Substitution analysis of a nanobody designed against a glycerol-3-phosphate responsive antiterminator

Target, the glycerol-3-phosphate responsive antiterminator from Eubacteriales: MGFLETIMEGTKIGGALRRLEDLEELIGHPKIRTIFLLGGDVNQLPNAIKRIRVAQKNVLAHIDLIEGIGKDKAGIHLLKRMGVQGIVTTKSNLVKLTHDEGLWVVQRVFIVDSESIKTAIRVASDMKPSAVEILPATVPRFVIRDLKKSLGIPVLAGGLLRTEADVREAFEKGIDAVSTSLRHLWQFS

Starting nanobody (VHH): QVQLQESGGGLVQPGSSLRLSCAASGFDFREYLMHWVRQAPGKGPEWVSSILGSINLTQYATSVKGRFSISRDNPSKTLYLQMNSLRPEDSAVYYCARQPISDLGEESLEPDYRGQGTQVTVSS

In silico complex, binder last:
């Protein structure tokens, strides 16, 4: 089974958690099945991850953004021991290391010009992550089409999603799932 | 030293057009998401529009979509807002503001710096 079926569990909106004080709302949210940890430190995360897993929700940690964890094989292993299902990273060298640990890996890429589109395709084709997450979610349709044709893996998106119309447009362009920290978007349906 | 200098505001009649400019200096303009934010007297700041990169990735508040057009010229480090079909409710001080590209995944609405603003008054 693939990333979307296993991690997103049929939902298209993931909850992005920036501040651990918002954790209780995400854990209790009836429509959120997947939480992306976008902050915190090595001392705070074990309890947070445990609470997410006890609530029977999936959790991926953005390793680049966690304080006190090495951005290397040891850091990935530590996150696995904490109970994450996967990691999010902008560092392509971590993709293979994450696969080797038996974890899902989302490669985050920034799309700001035509060259970054080419680079995103090349890097993801070489590294073969479980999914790619593009930022911002407002890229033109052809970017999503090219990525999906070239990579054959799910395309997630985040960033600059301000309204329900923004989310609807992202899905109409072919984005498979989005992540957002904006509470009013967690109930999108 | 980071500087954002807005210009082009003024007093105009409803239905008129104005073009605002924002001259940036003291930082790498290309590495920033740029915004226009406006603030009417007695109200909080209201996000108007954003633009990222040279491929014209733009976003607009519902209240201005179809009437306003944001653009940027990276070589001259200048941000623009073309405002058409102006209405009295568009009256405000308009600020340009920057947000680091690295913050895109954070969905923060707080810019790390904004200019002094330029007054737009649509009246009479």
């Amino acid at each position: 089974m693939g990333f979307l079926e296993t991690i997103m569990e049929g939902t298209k909106i993931g909850g992005a958690l920036r501040r651990l004080e918002d954790l209780e709302e995400l854990i209790g949210h009836p429509k959120i099945r997947t939480i992306f940890l976008l902050g915190g430190d090595v001392n705070q995360l074990p309890n947070a991850i445990k609470r997410i897993r006890v609530a029977q929700k999936n959790v991926l940690a953005h390793i680049d953004l966690i304080e006190g964890i090495g951005k290397d094989k040891a850091g990935i292993h530590l996150l696995k021991r904490m109970g994450v299902q996967g990691i999010v990273t902008t560092k392509s060298n971590l993709v293979k290391l994450t696969h080797d640990e038996g974890l899902w890996v989302v490669q985050r890429v920034f799309i700001v010009d035509s060259e970054s589109i080419k680079t995103a395709i090349r890097v993801a084709s070489d590294m073969k992550p479980s999914a790619v997450e593009i930022l911002p979610a407002t890229v033109p349709r052809f970017v999503i089409r090219d990525l999906k044709k070239s990579l054959g893996i799910p395309v997630l998106a985040g960033g600059l999603l301000r309204t329900e119309a923004d989310v609807r447009e992202a899905f109409e362009k072919g984005i498979d799932a989005v992540s957002t920290s904006l509470r009013h978007l967690w109930q999108f349906s | 030293q980071v500087q954002l200098q807005e210009s082009g505001g003024g007093l105009v009649q409803p239905g008129s057009s104005l073009r605002l400019s924002c001259a940036a200096s003291g930082f790498d303009f290309r590495e920033y998401l740029m915004h226009w934010v406006r603030q009417a007297p007695g109200k909080g700041p209201e996000w108007v529009s954003s633009i990222l990169g040279s491929i014209n990735l733009t976003q607009y508040a519902t209240s201005v979509k179809g009437r306003f057009s944001i653009s940027r010229d990276n070589p001259s480090k200048t941000l623009y807002l073309q405002m058409n079909s102006l209405r009295p409710e568009d009256s405000a001080v308009y600020y340009c503001a920057r947000q680091p590209i690295s913050d895109l995944g954070e969905e923060s609405l707080e810019p790390d710096y904004r200019g002094q603003g330029t007054q737009v008054t649509v009246s009479s």

The site on the target combines strand residues, including A16, R108, F110, E133 and S179, with loops and helices. These present hydrophobic side chains (L38, L65, V112, P136, L160) alongside charged ones (R18, D113, R162, D166). Numbering is sequential along each chain rather than by an antibody scheme, and all substitutions are in the binder. Both the structures and the binding outcomes drawn from them are computed, not measured. Each mutant is compared with its parent, the best design up to that point.

Q59->N/E107->D shortens one side chain in CDR2 and one in CDR3. Their original contacts are unknown because the starting design cannot be placed reliably on the target. Predicted affinity stays about level, and the parent is kept. The mutant's placement is equally uncertain.

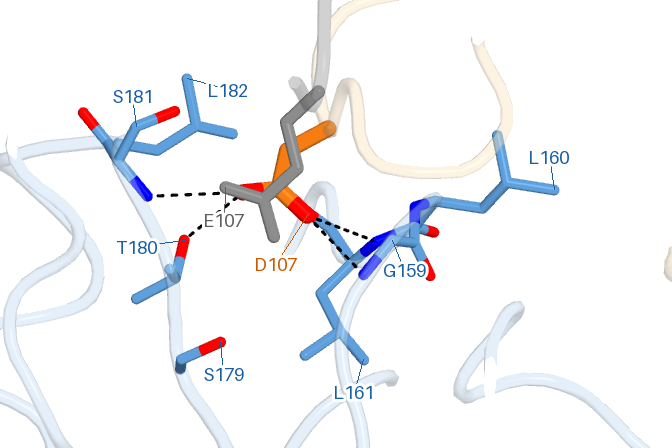
E107->D near target L160, S179 and S181, with the old side chain gray, the new one orange and target residues blue. These views use one predicted model apiece and draw its polar contacts as dashes; the text counts only contacts that most of the models share.

G53->F/L104->Q adds an aromatic ring to CDR2 and makes a CDR3 leucine polar, again at positions with no assignable contacts. This mutant should bind less tightly than the parent. No dependable structure emerges to explain why.

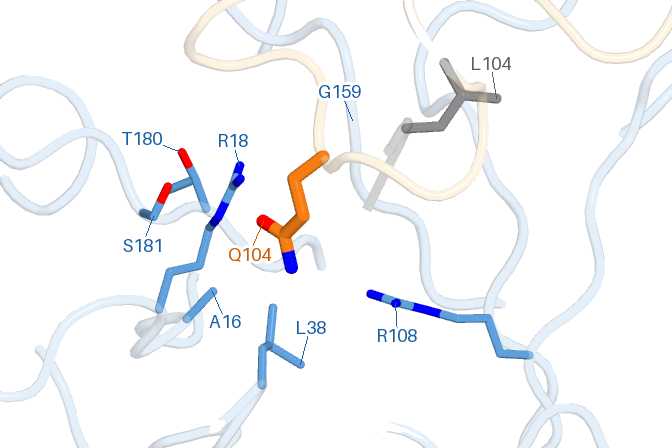
L104->Q near target A16, R18, L38 and R108.

G53->M/S54->H enlarges two adjacent CDR2 residues whose partners are unknown. The model expects binding to hold roughly steady, and the parent stays. H54 rests against target D113, while M53 finds no consistent partner, so the added bulk appears to contribute little.

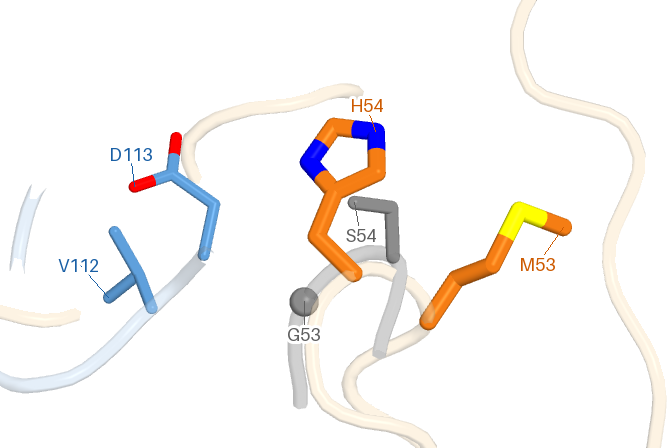
G53->M/S54->H near target V112 and D113.

L52->I/S54->G alters branching and removes a side chain in the same unplaced loop. Predicted affinity is essentially level with the parent's. I52 lies against target V112 and P136, and G54 grazes V112, but these contacts bring no evident advantage and the pair is not adopted.

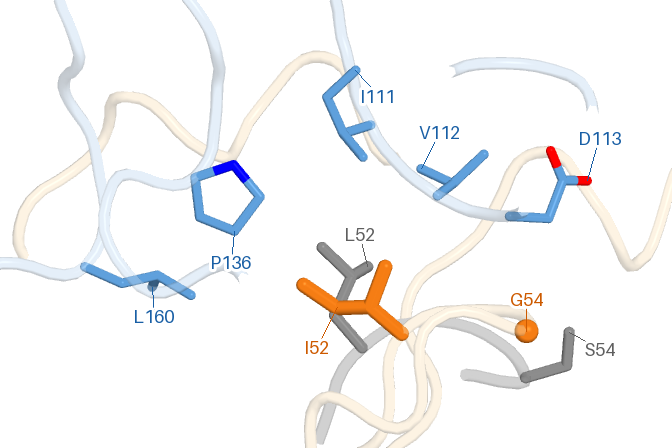
L52->I/S54->G near target V112, D113 and P136.

E106->R/S108->G reverses a charge and adds flexibility in CDR3, where the parent's contacts are also undefined. The mutant should bind far more tightly, and it becomes the parent. R106 lies along target R18, L38 and L65, while G108 only brushes R18. Arginine's long aliphatic stem may suit the two leucines, since charge attraction cannot explain its contact with R18, but neither substitution is tested alone.

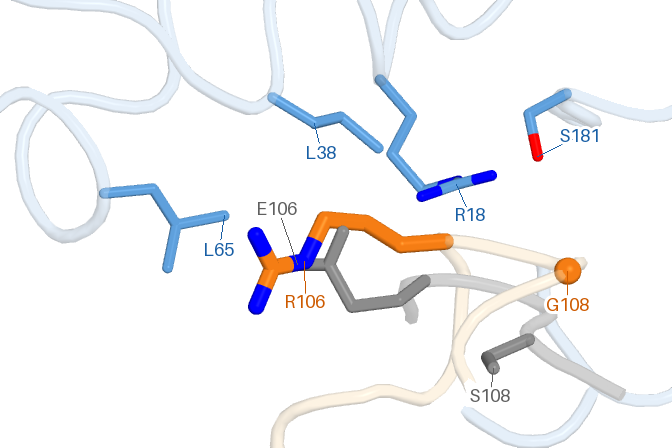
E106->R/S108->G near target R18, L38 and L65.

H35->K/E107->Y replaces a CDR1 histidine with no stable target contact and a CDR3 glutamate that hydrogen-bonds with target R18 and S181 and touches L182. The model expects binding to rise, and both substitutions are carried forward. Y107 settles among target A16, L38, L135, G158, G159, S179 and T180 and hydrogen-bonds to E133. Nearby, binder D103 gains a salt bridge to target R18 and binder G105 a backbone hydrogen bond to target R108, although some packing on R18 and V112 is lost. A ring that fills a pocket and offers a hydroxyl to its acidic residue is a plausible source of the gain. K35 sits near the like-charged target R162, and its own effect is unresolved.

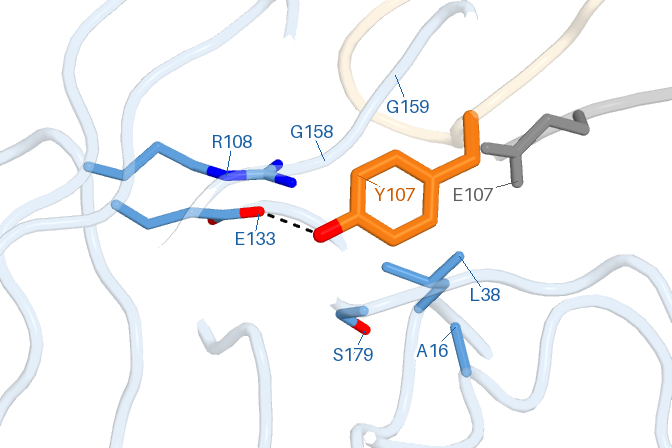
E107->Y among target A16, L38, E133 and S179.

S54->G/Y107->L changes that tyrosine and a CDR2 serine whose backbone hydrogen-bonds to the backbone of target V112. Predicted affinity falls sharply relative to the parent. G54 preserves the backbone bond, but L107 merely skims target R18, and the salt bridge from binder D103 disappears. The vacated pocket is the likely cause, as leucine has neither tyrosine's reach nor its hydroxyl.

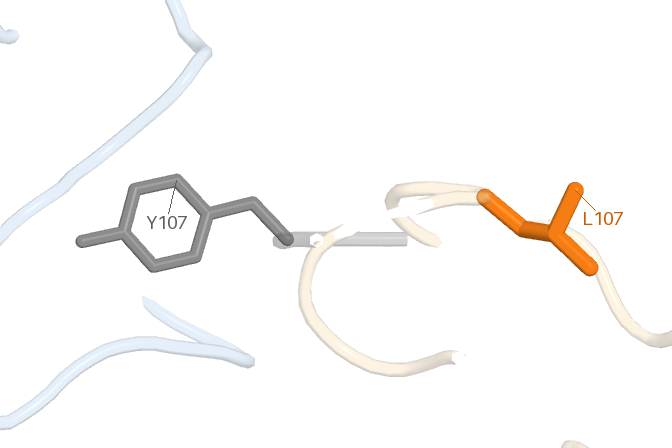
Y107->L, with the parent overlaid on the mutant's pose and no target residue near enough to draw.

L33->F/G53->V enlarges a CDR1 residue resting on target L160 and a glycine that grazes target V112. The mutant should bind less tightly than the parent. F33 still meets L160, V53 has no lasting contact, and binder D103 loses its salt bridge to target R18. The extra bulk may shift the loops without finding new partners of its own.

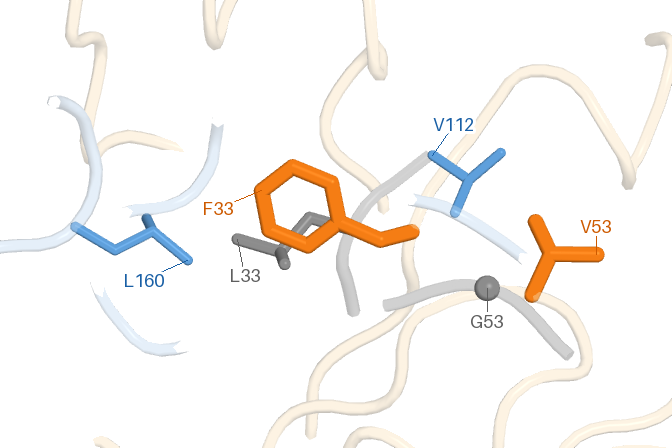
L33->F/G53->V near target V112 and L160.

L57->I/G108->S changes a CDR2 leucine lying on target V139 and P140, and restores serine where glycine lightly touches target R18 and L160. The model expects binding to rise, and this mutant becomes the parent. I57 now contacts target P136 and V139, S108 remains marginal, and Y107 adds a hydrogen bond to target S179, although the D103 salt bridge is lost. The β-branched isoleucine may fit this proline-containing loop better. Evidently neither glycine at binder position 108 nor that salt bridge is essential.

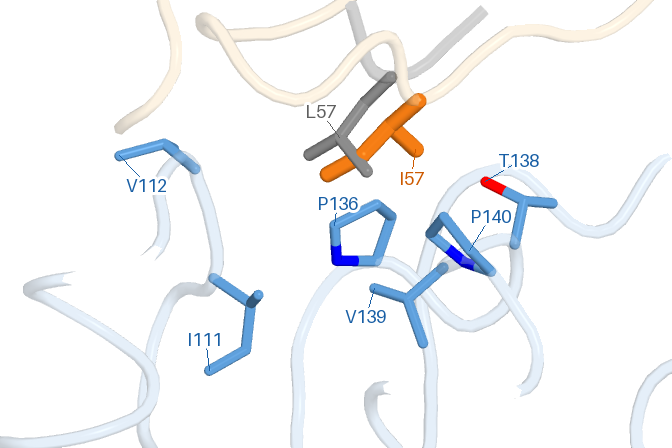
L57->I near target P136, V139 and P140.

G53->I/I55->K alters the glycine beside target V112 and a CDR2 isoleucine that covers target V112 and D113. Predicted affinity falls. I53 reaches V112, but K55 makes no stable contact and binder I57 parts from target V139. Lysine probably substitutes poorly for a compact hydrophobic group here, despite the acidic D113 nearby.

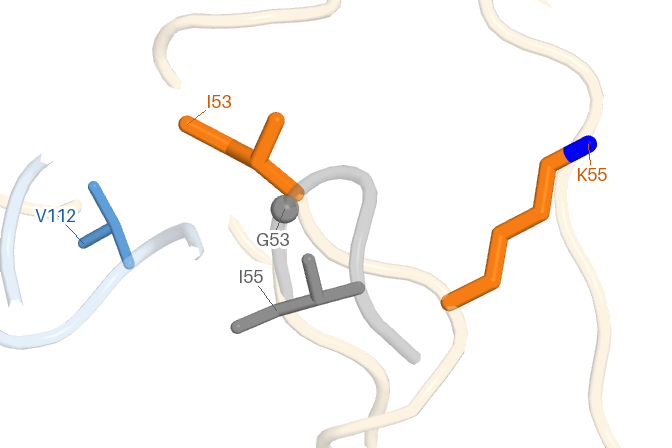
G53->I/I55->K near target V112, with the parent overlaid on the mutant's pose.

G53->Y/R106->Y places tyrosines at the same glycine and at R106, which touches target L65 and makes a backbone hydrogen bond to target R18. The mutant should bind far less tightly than the parent. It can no longer be placed reliably, so contacts cannot show which ring is responsible.

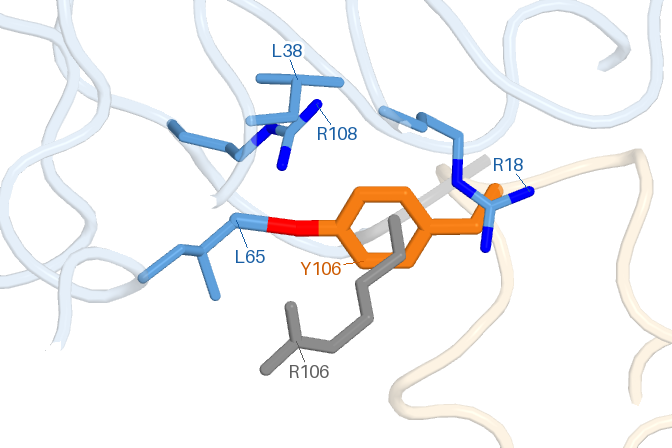
R106->Y near target R18, L38, L65 and R108.

G53->R/Q59->R puts arginines at the glycine bordering target V112 and at Q59, which hydrogen-bonds to target D166 and the L160 backbone. The model expects binding to fall steeply, even though R53 forms a salt bridge with target D113, and R59 with target D166 and E169. R59 also approaches target K173 and lacks the L160 bond, while binder I55 loses its packing. New ion pairs apparently do not repay the disturbed fit of CDR2.

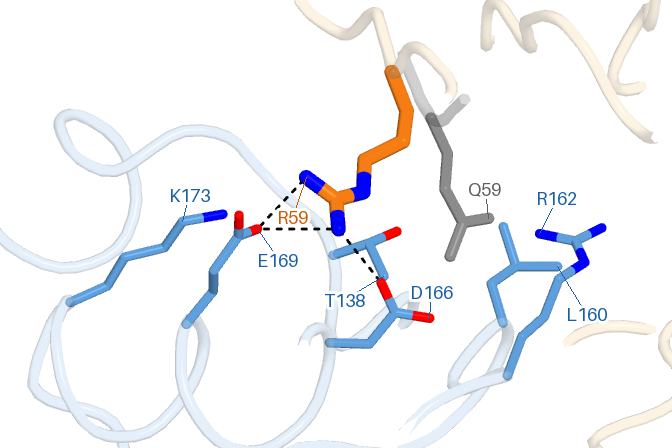
Q59->R near target L160, D166, E169 and K173.

G53->F/I101->F introduces phenylalanines at the glycine next to target V112 and at a CDR3 isoleucine resting on target F110. Predicted affinity drops far below the parent's. Both rings contact V112, and binder L52 loses its hold on that residue, suggesting crowding around a small hydrophobic patch.

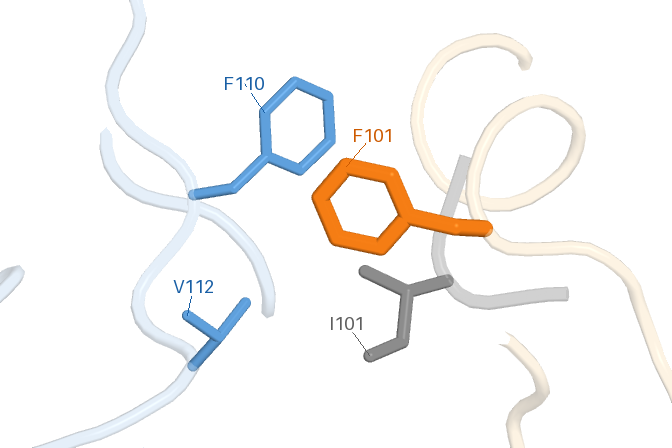
I101->F near target F110 and V112.

R106->P/S108->D replaces the arginine contacting target R18 and L65 and the serine that brushes R18. The mutant should bind much more weakly. P106 touches target L182 instead, and D108 has no regular partner. Binder G105 loses its bond to target R108, and Y107 separates from target A16 and L38. Proline's constrained backbone may distort the loop that seats the tyrosine, though the aspartate could also contribute.

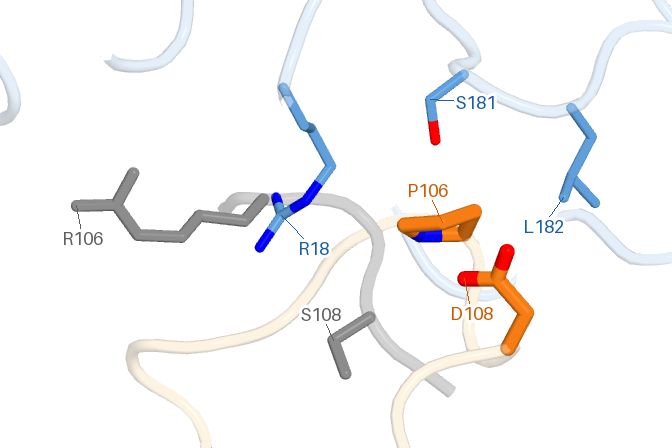
R106->P/S108->D near target R18, S181 and L182, with the parent overlaid on the mutant's pose.

R106->Y/L109->I changes the same arginine and a CDR3 leucine lying against target L160 and R162. The model expects a large fall in binding. Y106 leans on target R18 without the earlier hydrogen bond or L65 contact, and I109 makes no consistent contact. The bonds from binder Q59 to target D166 and binder G105 to target R108 also vanish, suggesting that the altered shapes unsettle the wider interface.

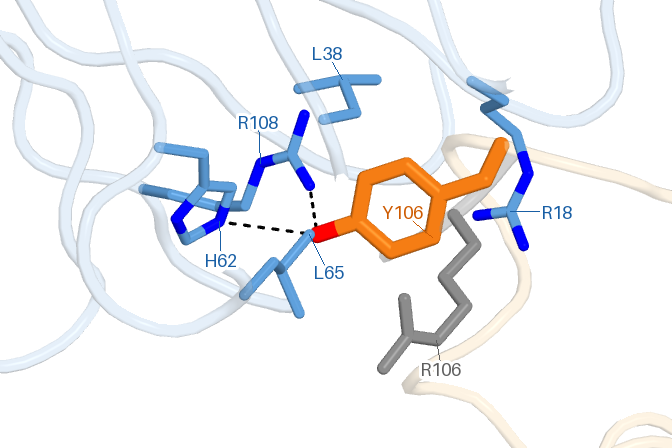
R106->Y near target R18, L38, H62 and L65.

L52->E/L109->E puts acids in place of leucines that contact target V112 and P136, and target L160 and R162, respectively. Predicted affinity falls greatly, and no trustworthy binding arrangement remains. The cost of burying charge against largely nonpolar surfaces is a likely explanation.

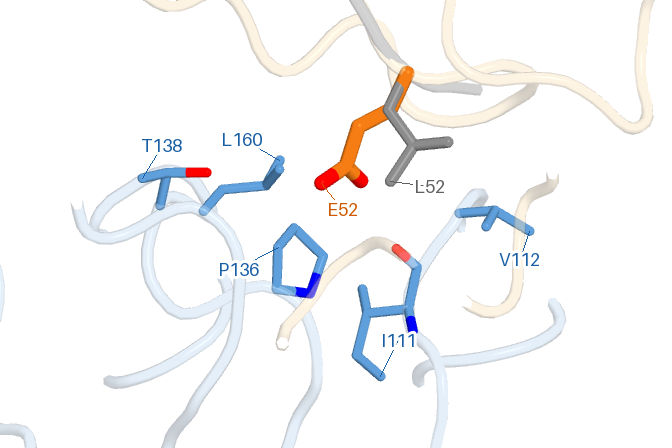
L52->E near target V112, P136 and L160, with the mutant overlaid on the parent's pose.

The best design overall is H35->K/L57->I/E106->R/E107->Y. It has a confidently modelled interface and is predicted to bind far more tightly than the starting nanobody.

Its sequence: QVQLQESGGGLVQPGSSLRLSCAASGFDFREYLMKWVRQAPGKGPEWVSSILGSINITQYATSVKGRFSISRDNPSKTLYLQMNSLRPEDSAVYYCARQPISDLGRYSLEPDYRGQGTQVTVSS

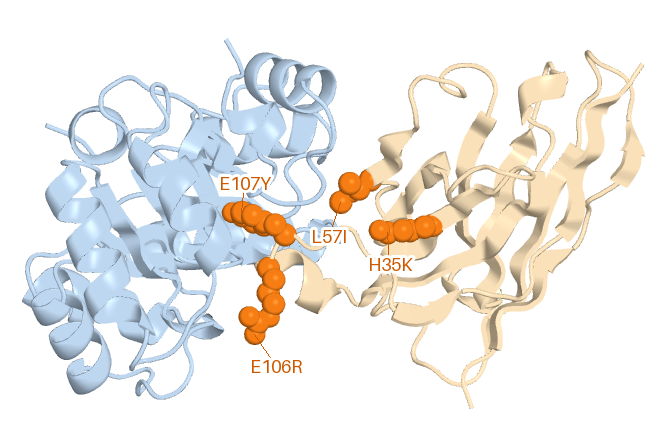
The whole final complex, with the target pale blue, the binder pale orange and side chains that differ from the start as orange spheres.

The predictions favor a binder that engages this target through both CDR3 and CDR2, although paired substitutions make each positional preference an inference. In CDR3, they favor tyrosine at 107, filling the pocket by target A16, L38 and L135 and hydrogen-bonding to E133 and S179. Supporting it are binder R106 against target L65, backbone bonds from binder positions 105 and 106, and the aliphatic binder residues I101 and L109 on target F110 and L160. In CDR2, they favor L52, I55 and I57 over target V112, P136 and V139, a backbone bond from position 54, and a neutral glutamine at 59 reaching target D166.

Glycine is the safest choice at binder position 53, since no mutant that enlarges it improves predicted binding. The predictions argue against charges at the hydrophobic contacts, added rings around target V112, proline or tyrosine at 106, leucine at 107, and salt bridges gained at the expense of packing.